# A nanobody against Erysipelothrix holo-[acyl-carrier-protein] synthase

A surface that mixes acidic side chains, lysine, exposed backbone and nonpolar groups poses an awkward chemical problem: a binder has to cover the greasy parts while compensating the polar ones for the water they lose. This site on holo-[acyl-carrier-protein] synthase from Erysipelothrix offered such a mixture to a 122-residue nanobody (VHH).

Target sequence: MEHLNLQFQIKPGTDIVYMPRFIDKVDDARWITKILTPKEQTLFYRLQSPKRRLEFICGRFAAKEAYSKAKGVGIGEIDFLDVEILADDLGKPVSECMNVSISHDQDYALAMVIVYENI

Starting nanobody: EVQLQASGGGFVQPGGSLRLSCAASGAISNIVKMGWFRQAPGKEREFVSAISVKARTRHYYADSVKGRFTISRDNSKNTVYLQMNSLRAEDTATYYCAWELRTPLGRNSIYWGQGTQVTVSS

A model of the two together, with the target as the first chain:
Amino acid sequence: MEHLNLQFQIKPGTDIVYMPRFIDKVDDARWITKILTPKEQTLFYRLQSPKRRLEFICGRFAAKEAYSKAKGVGIGEIDFLDVEILADDLGKPVSECMNVSISHDQDYALAMVIVYENI
Amino acid sequence: EVQLQASGGGFVQPGGSLRLSCAASGAISNIVKMGWFRQAPGKEREFVSAISVKARTRHYYADSVKGRFTISRDNSKNTVYLQMNSLRAEDTATYYCAWELRTPLGRNSIYWGQGTQVTVSS
């Protein structure tokens, strides 16, 4: 049975990505495999349009960077492939690593993450 | 509620080998990452190795131990290991294991073991 611990730290992280920076890389499978896990790649390749694919990978890129900022040193370094962000039935991003929200507007992708750490 | 017991330390000559174990007991939930740190007298605790199991299994090593140390996990026993080969005097330290868990309430916690002494001396 899980014990309730009322002593915790809330660790936020944010990141913003200028998506045109990656237009020439979104069709590069080698780059994609450095950023996305196999399950994330399955979701990525199901998208029909290049615009939605760019939004997807840039959003995940931003979220994984935001996670690294929120965690700080932790237990060693964090690689993009240590973090997996899938989708629920409504298409909203979900992760077992943190709470995450991803937005896109015009040329930018923004991610915000929250990590709750027990003290 | 989660307790870690590190063991397997000892006295060894340069070039020798030791295998450290870190067994976890208690309410083990979603394991995020497990690792080893060490602290020599008069120095700050430093990272040695980690294994990440969340999205896929990945192994991490400090530059000073790459090629000599191997981290591994026994999925069935809630135990992480550190195989230390080609030991050097500079590896002398107290070795601590650490586990990061994410609880069902969505909180991350890092748990630390008591430490086990490794002494490498000619």

Nothing was measured in the lab, and every structure and effect described here was a computed prediction. Each variant was made from, and compared with, the best design so far, called the incumbent. Numbering is sequential along each chain and follows no antibody scheme.

## The CDR3 arginines

The R102S variant was predicted to bind about as well as the starting design. Neither could be placed reliably on the target, so no contacts explained the effect of shortening this side chain. The starting design stayed.

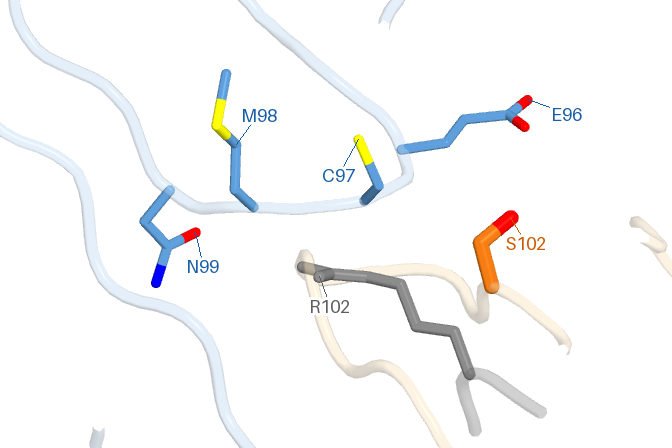
R102S near target E96, C97, M98 and N99, with the old side chain gray, the new one orange and target residues blue. In every panel, a dashed line is a polar contact in that particular model; some don't hold up in repeat predictions, and the text doesn't count them.

With R107I, the modelled association seemed to improve, and this variant became the incumbent. The nanobody now had a defined pose, with I107 against target strand residues Y116 and E117. A compact nonpolar side chain plausibly suited the tyrosine ring better than a flexible, charged one.

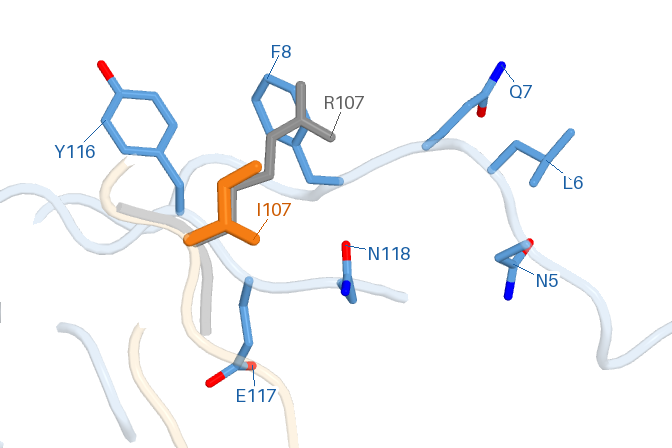
R107I near target F8, Y116, E117 and N118.

## CDR2 and the residues facing target I75

G35F/A55L/A98Y sharply reduced predicted affinity and was dropped. Binder G35 in CDR1 and A98 in CDR3 had grazed target I75, while A55 in CDR2 had rested on target T37. With all three enlarged, no reliable pose remained. Crowding was a reasonable explanation, though no single change could be blamed.

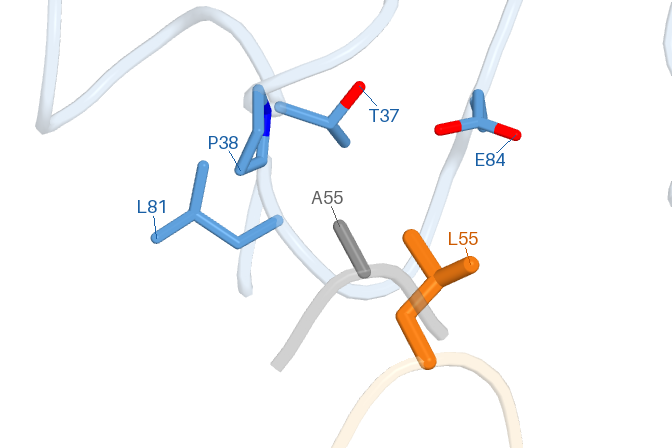
A55L near target T37, P38, L81 and E84.

According to the model, K54L left binding essentially unaffected, and the incumbent stayed. This CDR2 position traded a salt bridge to target E96 for packing against E96 and C97. Elsewhere, binder R58 gained a salt bridge to target D82, binder N30 lost its hydrogen bond to the target E96 backbone, and A55 left target T37. The gains and losses may have cancelled.

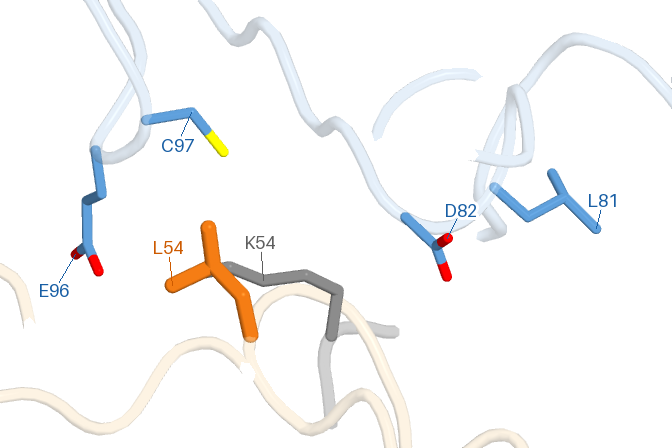
K54L near target L81, D82, E96 and C97.

## The charged contacts and the target strand

The R58K/I107H variant probably bound worse, by the prediction, and was set aside. R58 in CDR2 had lain against target D79 and L81, forming a salt bridge with D79, and I107 had covered target Y116 and E117. The variant could not be placed with confidence. Lysine kept the charge but lacked arginine's flat, branched tip, and histidine made position 107 more polar; either could have mattered.

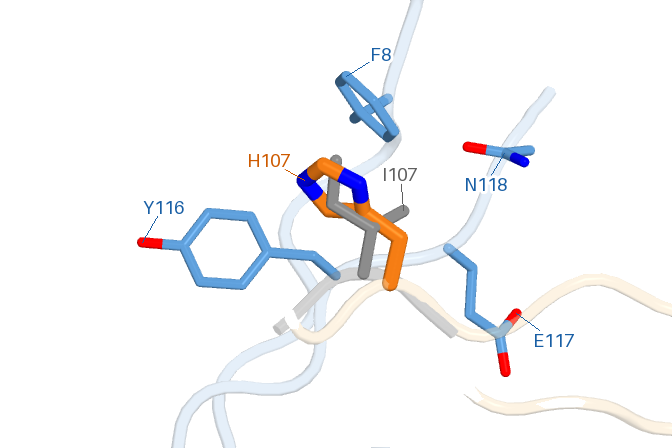
I107H near target F8, Y116, E117 and N118.

With S52H/E100D/R102K, the computed association seemed to deteriorate badly. In the incumbent, S52 in CDR2 hydrogen-bonded to target D82, and E100 in CDR3 formed a salt bridge with target K71. Binder R102 lay along target E96 to M98, hydrogen-bonding to N99 and to the backbone of E96 and C97. The variant preserved both charges yet had no dependable pose, suggesting a need for reach and shape, or too little room for histidine.

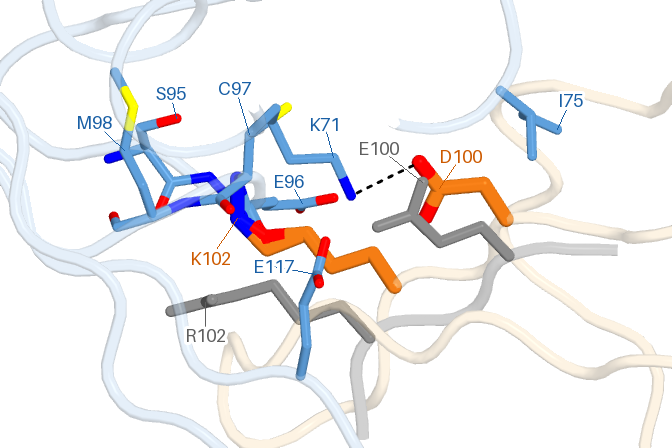
R102K and E100D near target K71, E96, C97 and E117.

G35L/G106Y greatly reduced expected affinity. The two glycines had only brushed the target, G35 at I75 and G106, in CDR3, at Y116. Their replacement left the pose unresolved. Glycine fits tight spaces and unusual turns, so added bulk may have disturbed the nanobody's own shape as well as the interface.

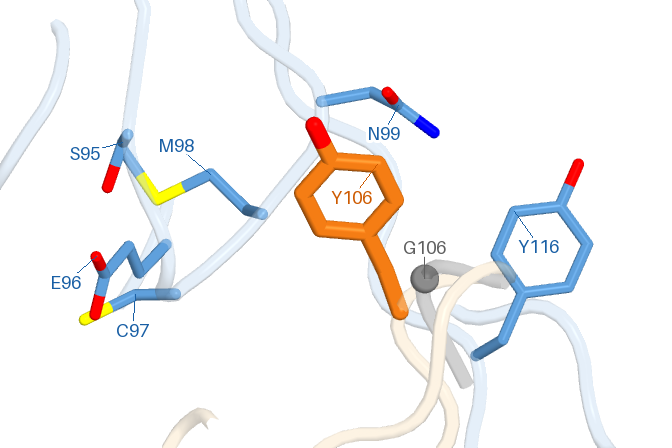
G106Y near target E96, C97, M98 and Y116.

In the model, K33R/T103D/I107R decreased binding steeply. K33 in CDR1 had packed against target I75, hydrogen-bonded to the backbone of I75 and E77, and formed a salt bridge with D82. T103 in CDR3 had no lasting contact. The variant had no trustworthy pose. Undoing the helpful R107I change probably contributed, so the other two changes could not be judged separately.

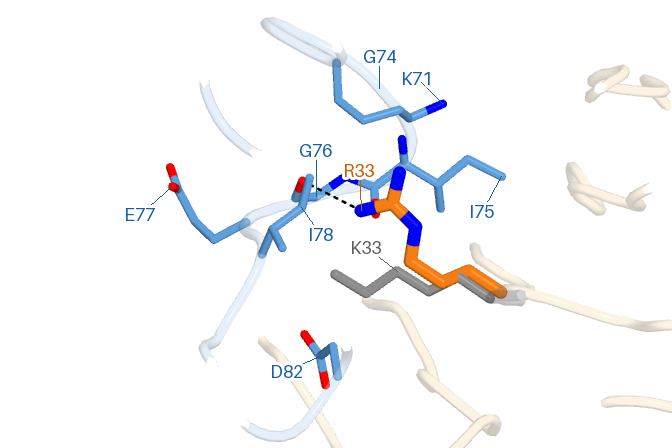
K33R near target I75, G76, E77 and D82.

The W99Y/E100D/R102L variant was predicted to bind far worse, and the R107I design remained the incumbent. In CDR3, W99 had lightly touched target I75, E100 had paired with target K71, and R102 had held the target backbone at E96 and C97. No convincing pose survived. Aspartate's shorter reach and leucine's lack of side-chain hydrogen bonds were both plausible causes.

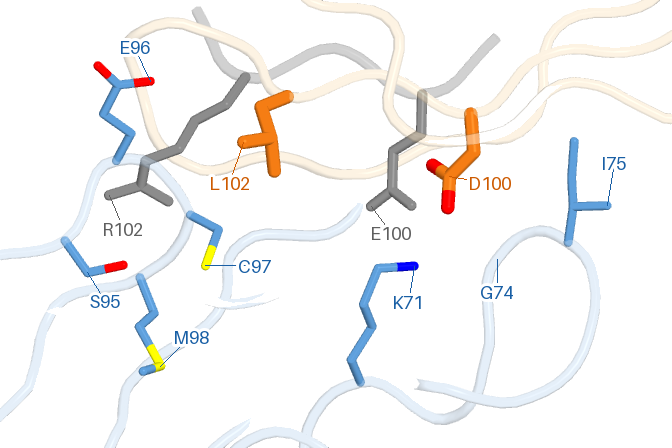
R102L and E100D near target K71, I75, E96 and C97.

## The CDR1 margin and CDR3 position 108

With I31T, the modelled association seemed to deteriorate, and the variant was not kept. Neither residue at this CDR1 position touched the target steadily. Binder N30 lost its bond to the target E96 backbone and R102 left target M98, while I107 reached target N118 and E100 was no longer close to the like charge of target E117. These mixed shifts did not clearly explain the loss.

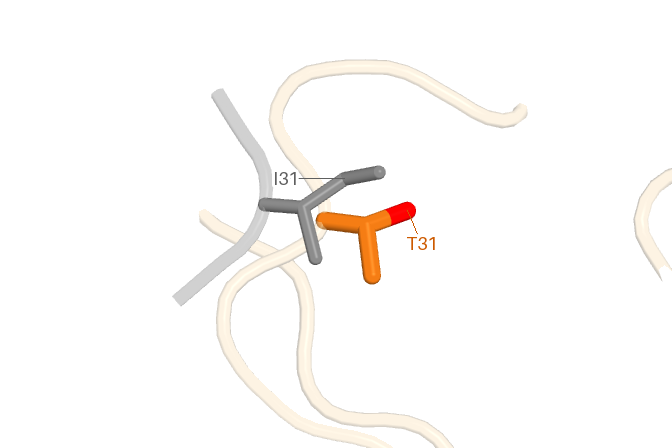
I31T, with no target residue close enough to be drawn.

I31T/R56G/N108Y enhanced predicted affinity, and all three changes were carried forward. Binder N108 had touched target V115 and hydrogen-bonded to the C97 backbone. Y108 kept the main-chain hydrogen bonds to target Y116 and N118, packed across K71, V115, Y116 and E117, and hydrogen-bonded to K11 and E117. In CDR2, R56G removed a glancing contact with target P38, and R58 gave up target D79 while gaining a bond to the L81 backbone. Binder T31 still had no steady contact. Tyrosine's broader coverage was an attractive explanation, but its effect was not isolated.

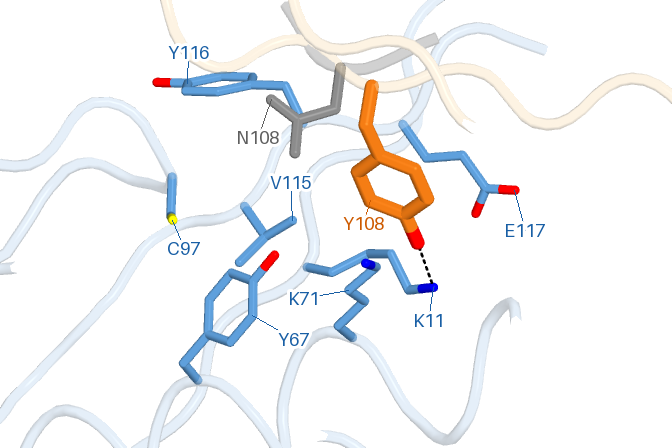
N108Y near target K11, Y67, K71, V115, Y116 and E117.

## Around target L81, D82 and C97

According to the model, R58F decreased binding, so it was discarded. Binder R58 had packed against target L81, hydrogen-bonded to its backbone and formed a salt bridge with D82. Phenylalanine kept only the packing, which suggested that arginine's polar tip was useful beside this acidic patch.

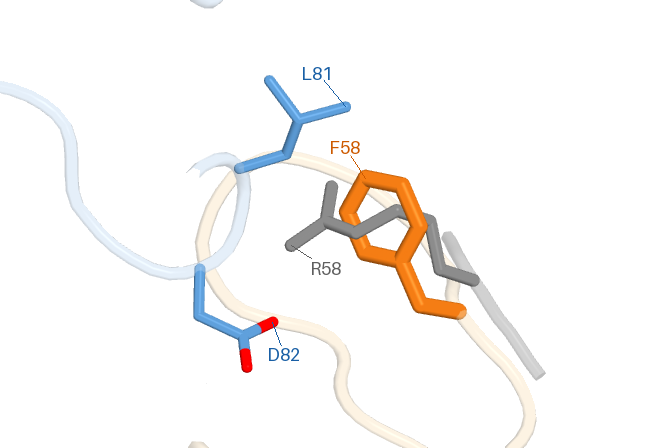
R58F near target L81 and D82.

The R58Q/E100T/R102F variant was expected to bind far worse and was also discarded. It removed the charges behind the salt bridges from binder R58 to target D82 and from E100 to target K71, along with the R102 side chain that bonded to the target E96 backbone. The pose became uncertain, consistent with a collective role for these polar contacts.

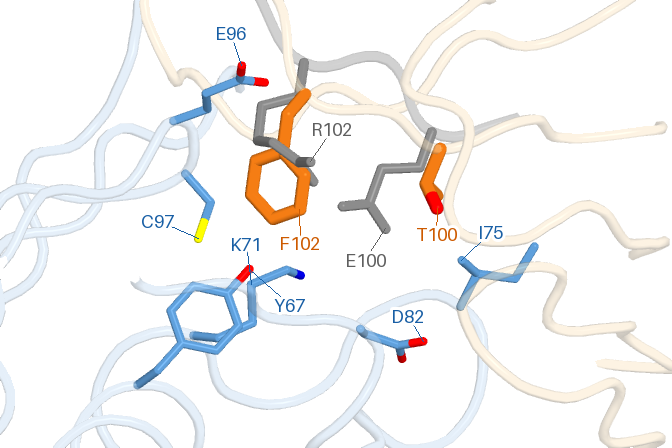
R102F and E100T near target K71, I75, E96 and C97.

With I28V/K54L/S109R, the computed association seemed to improve, giving a new incumbent. Position 28 in CDR1 made no steady contact before or after. Binder K54 had by now no stable partner, whereas L54 rested on target C97. In CDR3, S109R exchanged a hydrogen bond to target N118 for packing against it. Binder A55 settled against target D82, K33 lost its salt bridge there, and E100 came near target E117 again. The new leucine contact may have helped, although K54L alone had been neutral in an earlier background.

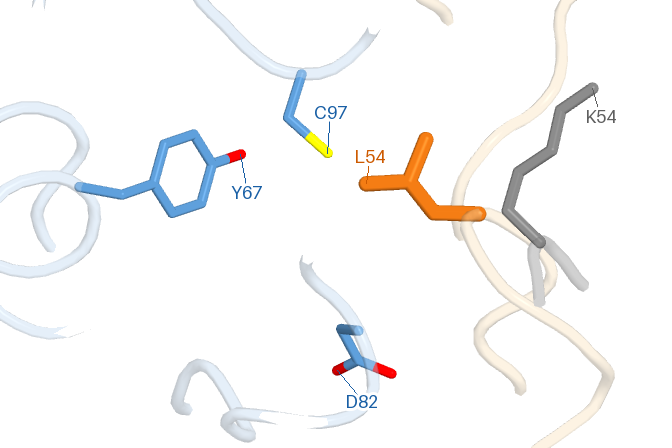
K54L near target Y67, D82 and C97.

## CDR3 beside target N118

T103D/R109S raised predicted affinity, and both changes were kept. Binder S109 recovered its hydrogen bond to target N118, while D103, like the threonine before it, had no steady contact. The restored bond or an indirect effect of aspartate on the loop could have been responsible. Both T103D and S109R thus showed how little a combined variant can say about each of its parts.

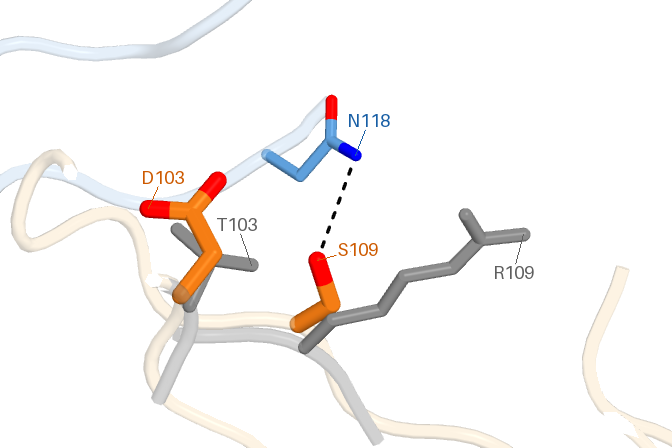
R109S and T103D, shown with target N118.

In the model, S109N decreased binding, and serine stayed. Asparagine still hydrogen-bonded to target N118 and added packing against it, while binder R58 gained salt bridges to target D79 and D82. The contacts did not account for this result.

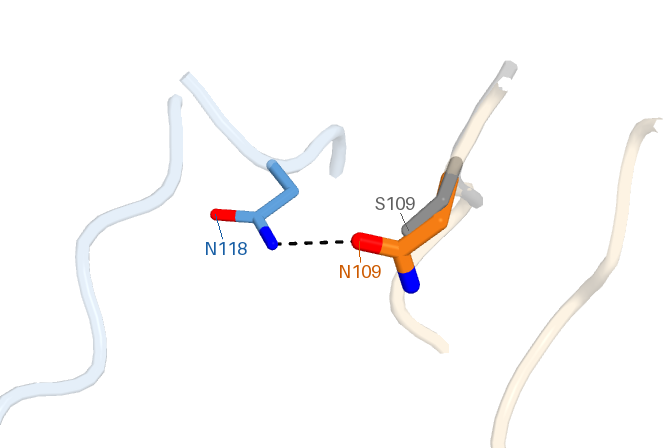
S109N near target N118.

## The target's loops and adjoining strand

The G35I/R58I/R102L variant was computed to bind far worse and was dropped. Binder G35 had skimmed target I75, R58 had leaned on target L81, and R102 had contacted target C97 and the E96 backbone. With nonpolar replacements at all three, no reliable placement emerged. Crowding at 35 and lost hydrogen bonding at 102 were possible causes that could not be separated.

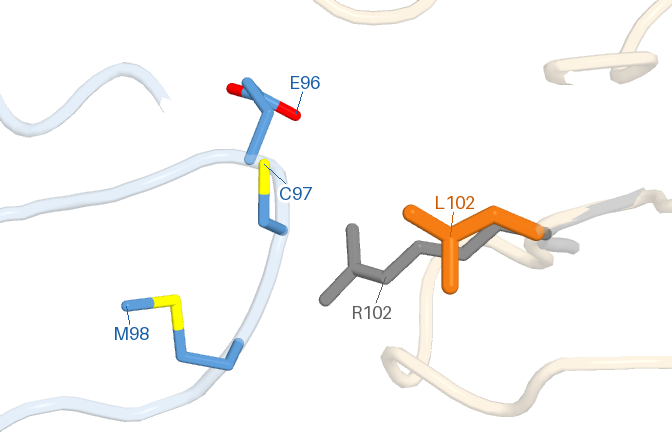
R102L near target E96, C97 and M98, with the variant laid onto the earlier design's pose.

With V53L/I107R/Y108N, the modelled association seemed to deteriorate severely, and the incumbent stood. Position 53 in CDR2 had no steady contact in either form. Binder R107 still lay against target F8 and Y116 but lost isoleucine's contacts with E117 and N118. Binder N108 kept the main-chain pairing with target Y116 and N118, but lost tyrosine's packing on K71, C97, V115 and E117 and its hydrogen bonds to Y67 and the C97 backbone. New salt bridges from binder K33 and R58 to target D82 did not compensate, suggesting that side-chain coverage of the strand mattered more.

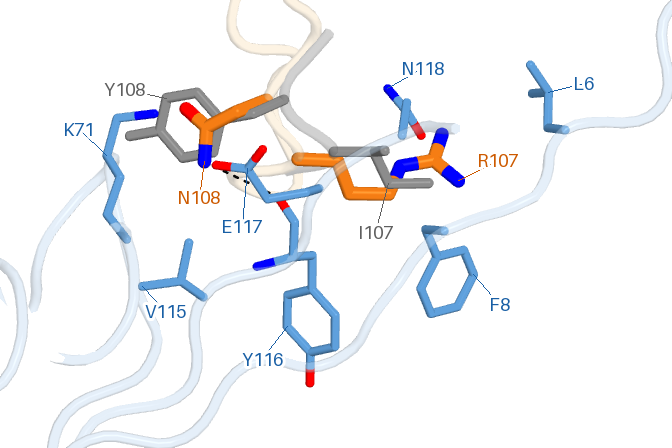
Y108N and I107R near target F8, K71, V115, Y116, E117 and N118.

## The whole interface

The best design carried I28V/I31T/K54L/R56G/T103D/R107I/N108Y. It was predicted to bind far better than the starting nanobody, with moderate confidence in the modelled interface.

Final nanobody: EVQLQASGGGFVQPGGSLRLSCAASGAVSNTVKMGWFRQAPGKEREFVSAISVLAGTRHYYADSVKGRFTISRDNSKNTVYLQMNSLRAEDTATYYCAWELRDPLGIYSIYWGQGTQVTVSS

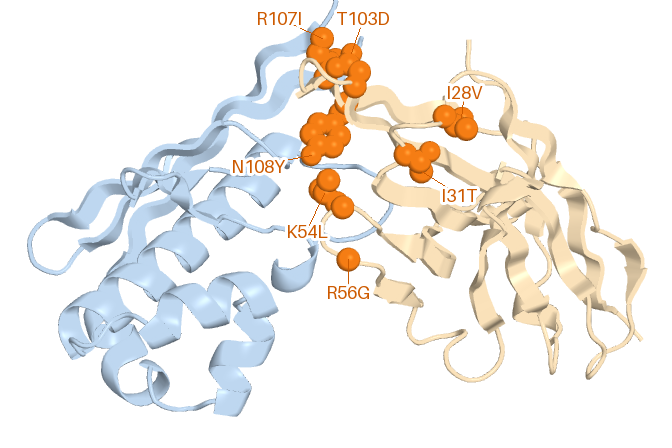
The final complex, with the target pale blue, the binder pale orange and the side chains that differ from the start as orange spheres.

The predictions favored a CDR3 laid along the target strand from V115 to N118. That meant a nonpolar isoleucine at binder position 107, a tyrosine at 108 that could both pack and hydrogen-bond, and a small serine at 109. R107I was the only improvement made by a single change.

Around that segment, they favored keeping polar binder residues with specific partners: K33 at the target's I75 and E77 backbone, S52 and framework Y60 at target D82, E100 at target K71, and R102 at the target E96 backbone. Support for these came from contacts or combined changes, whereas arginine at 58, beside target L81, directly outperformed phenylalanine. Binder F37, F47, A98 and I110 covered the target loop from G74 to G76, and L54 covered target C97.

The predictions disfavored variants that put bulk at binder G35, shortened E100 while replacing R102, or placed arginine or histidine at 107. Extra salt bridges to the target's acidic patch were no substitute for a close fit along its strand.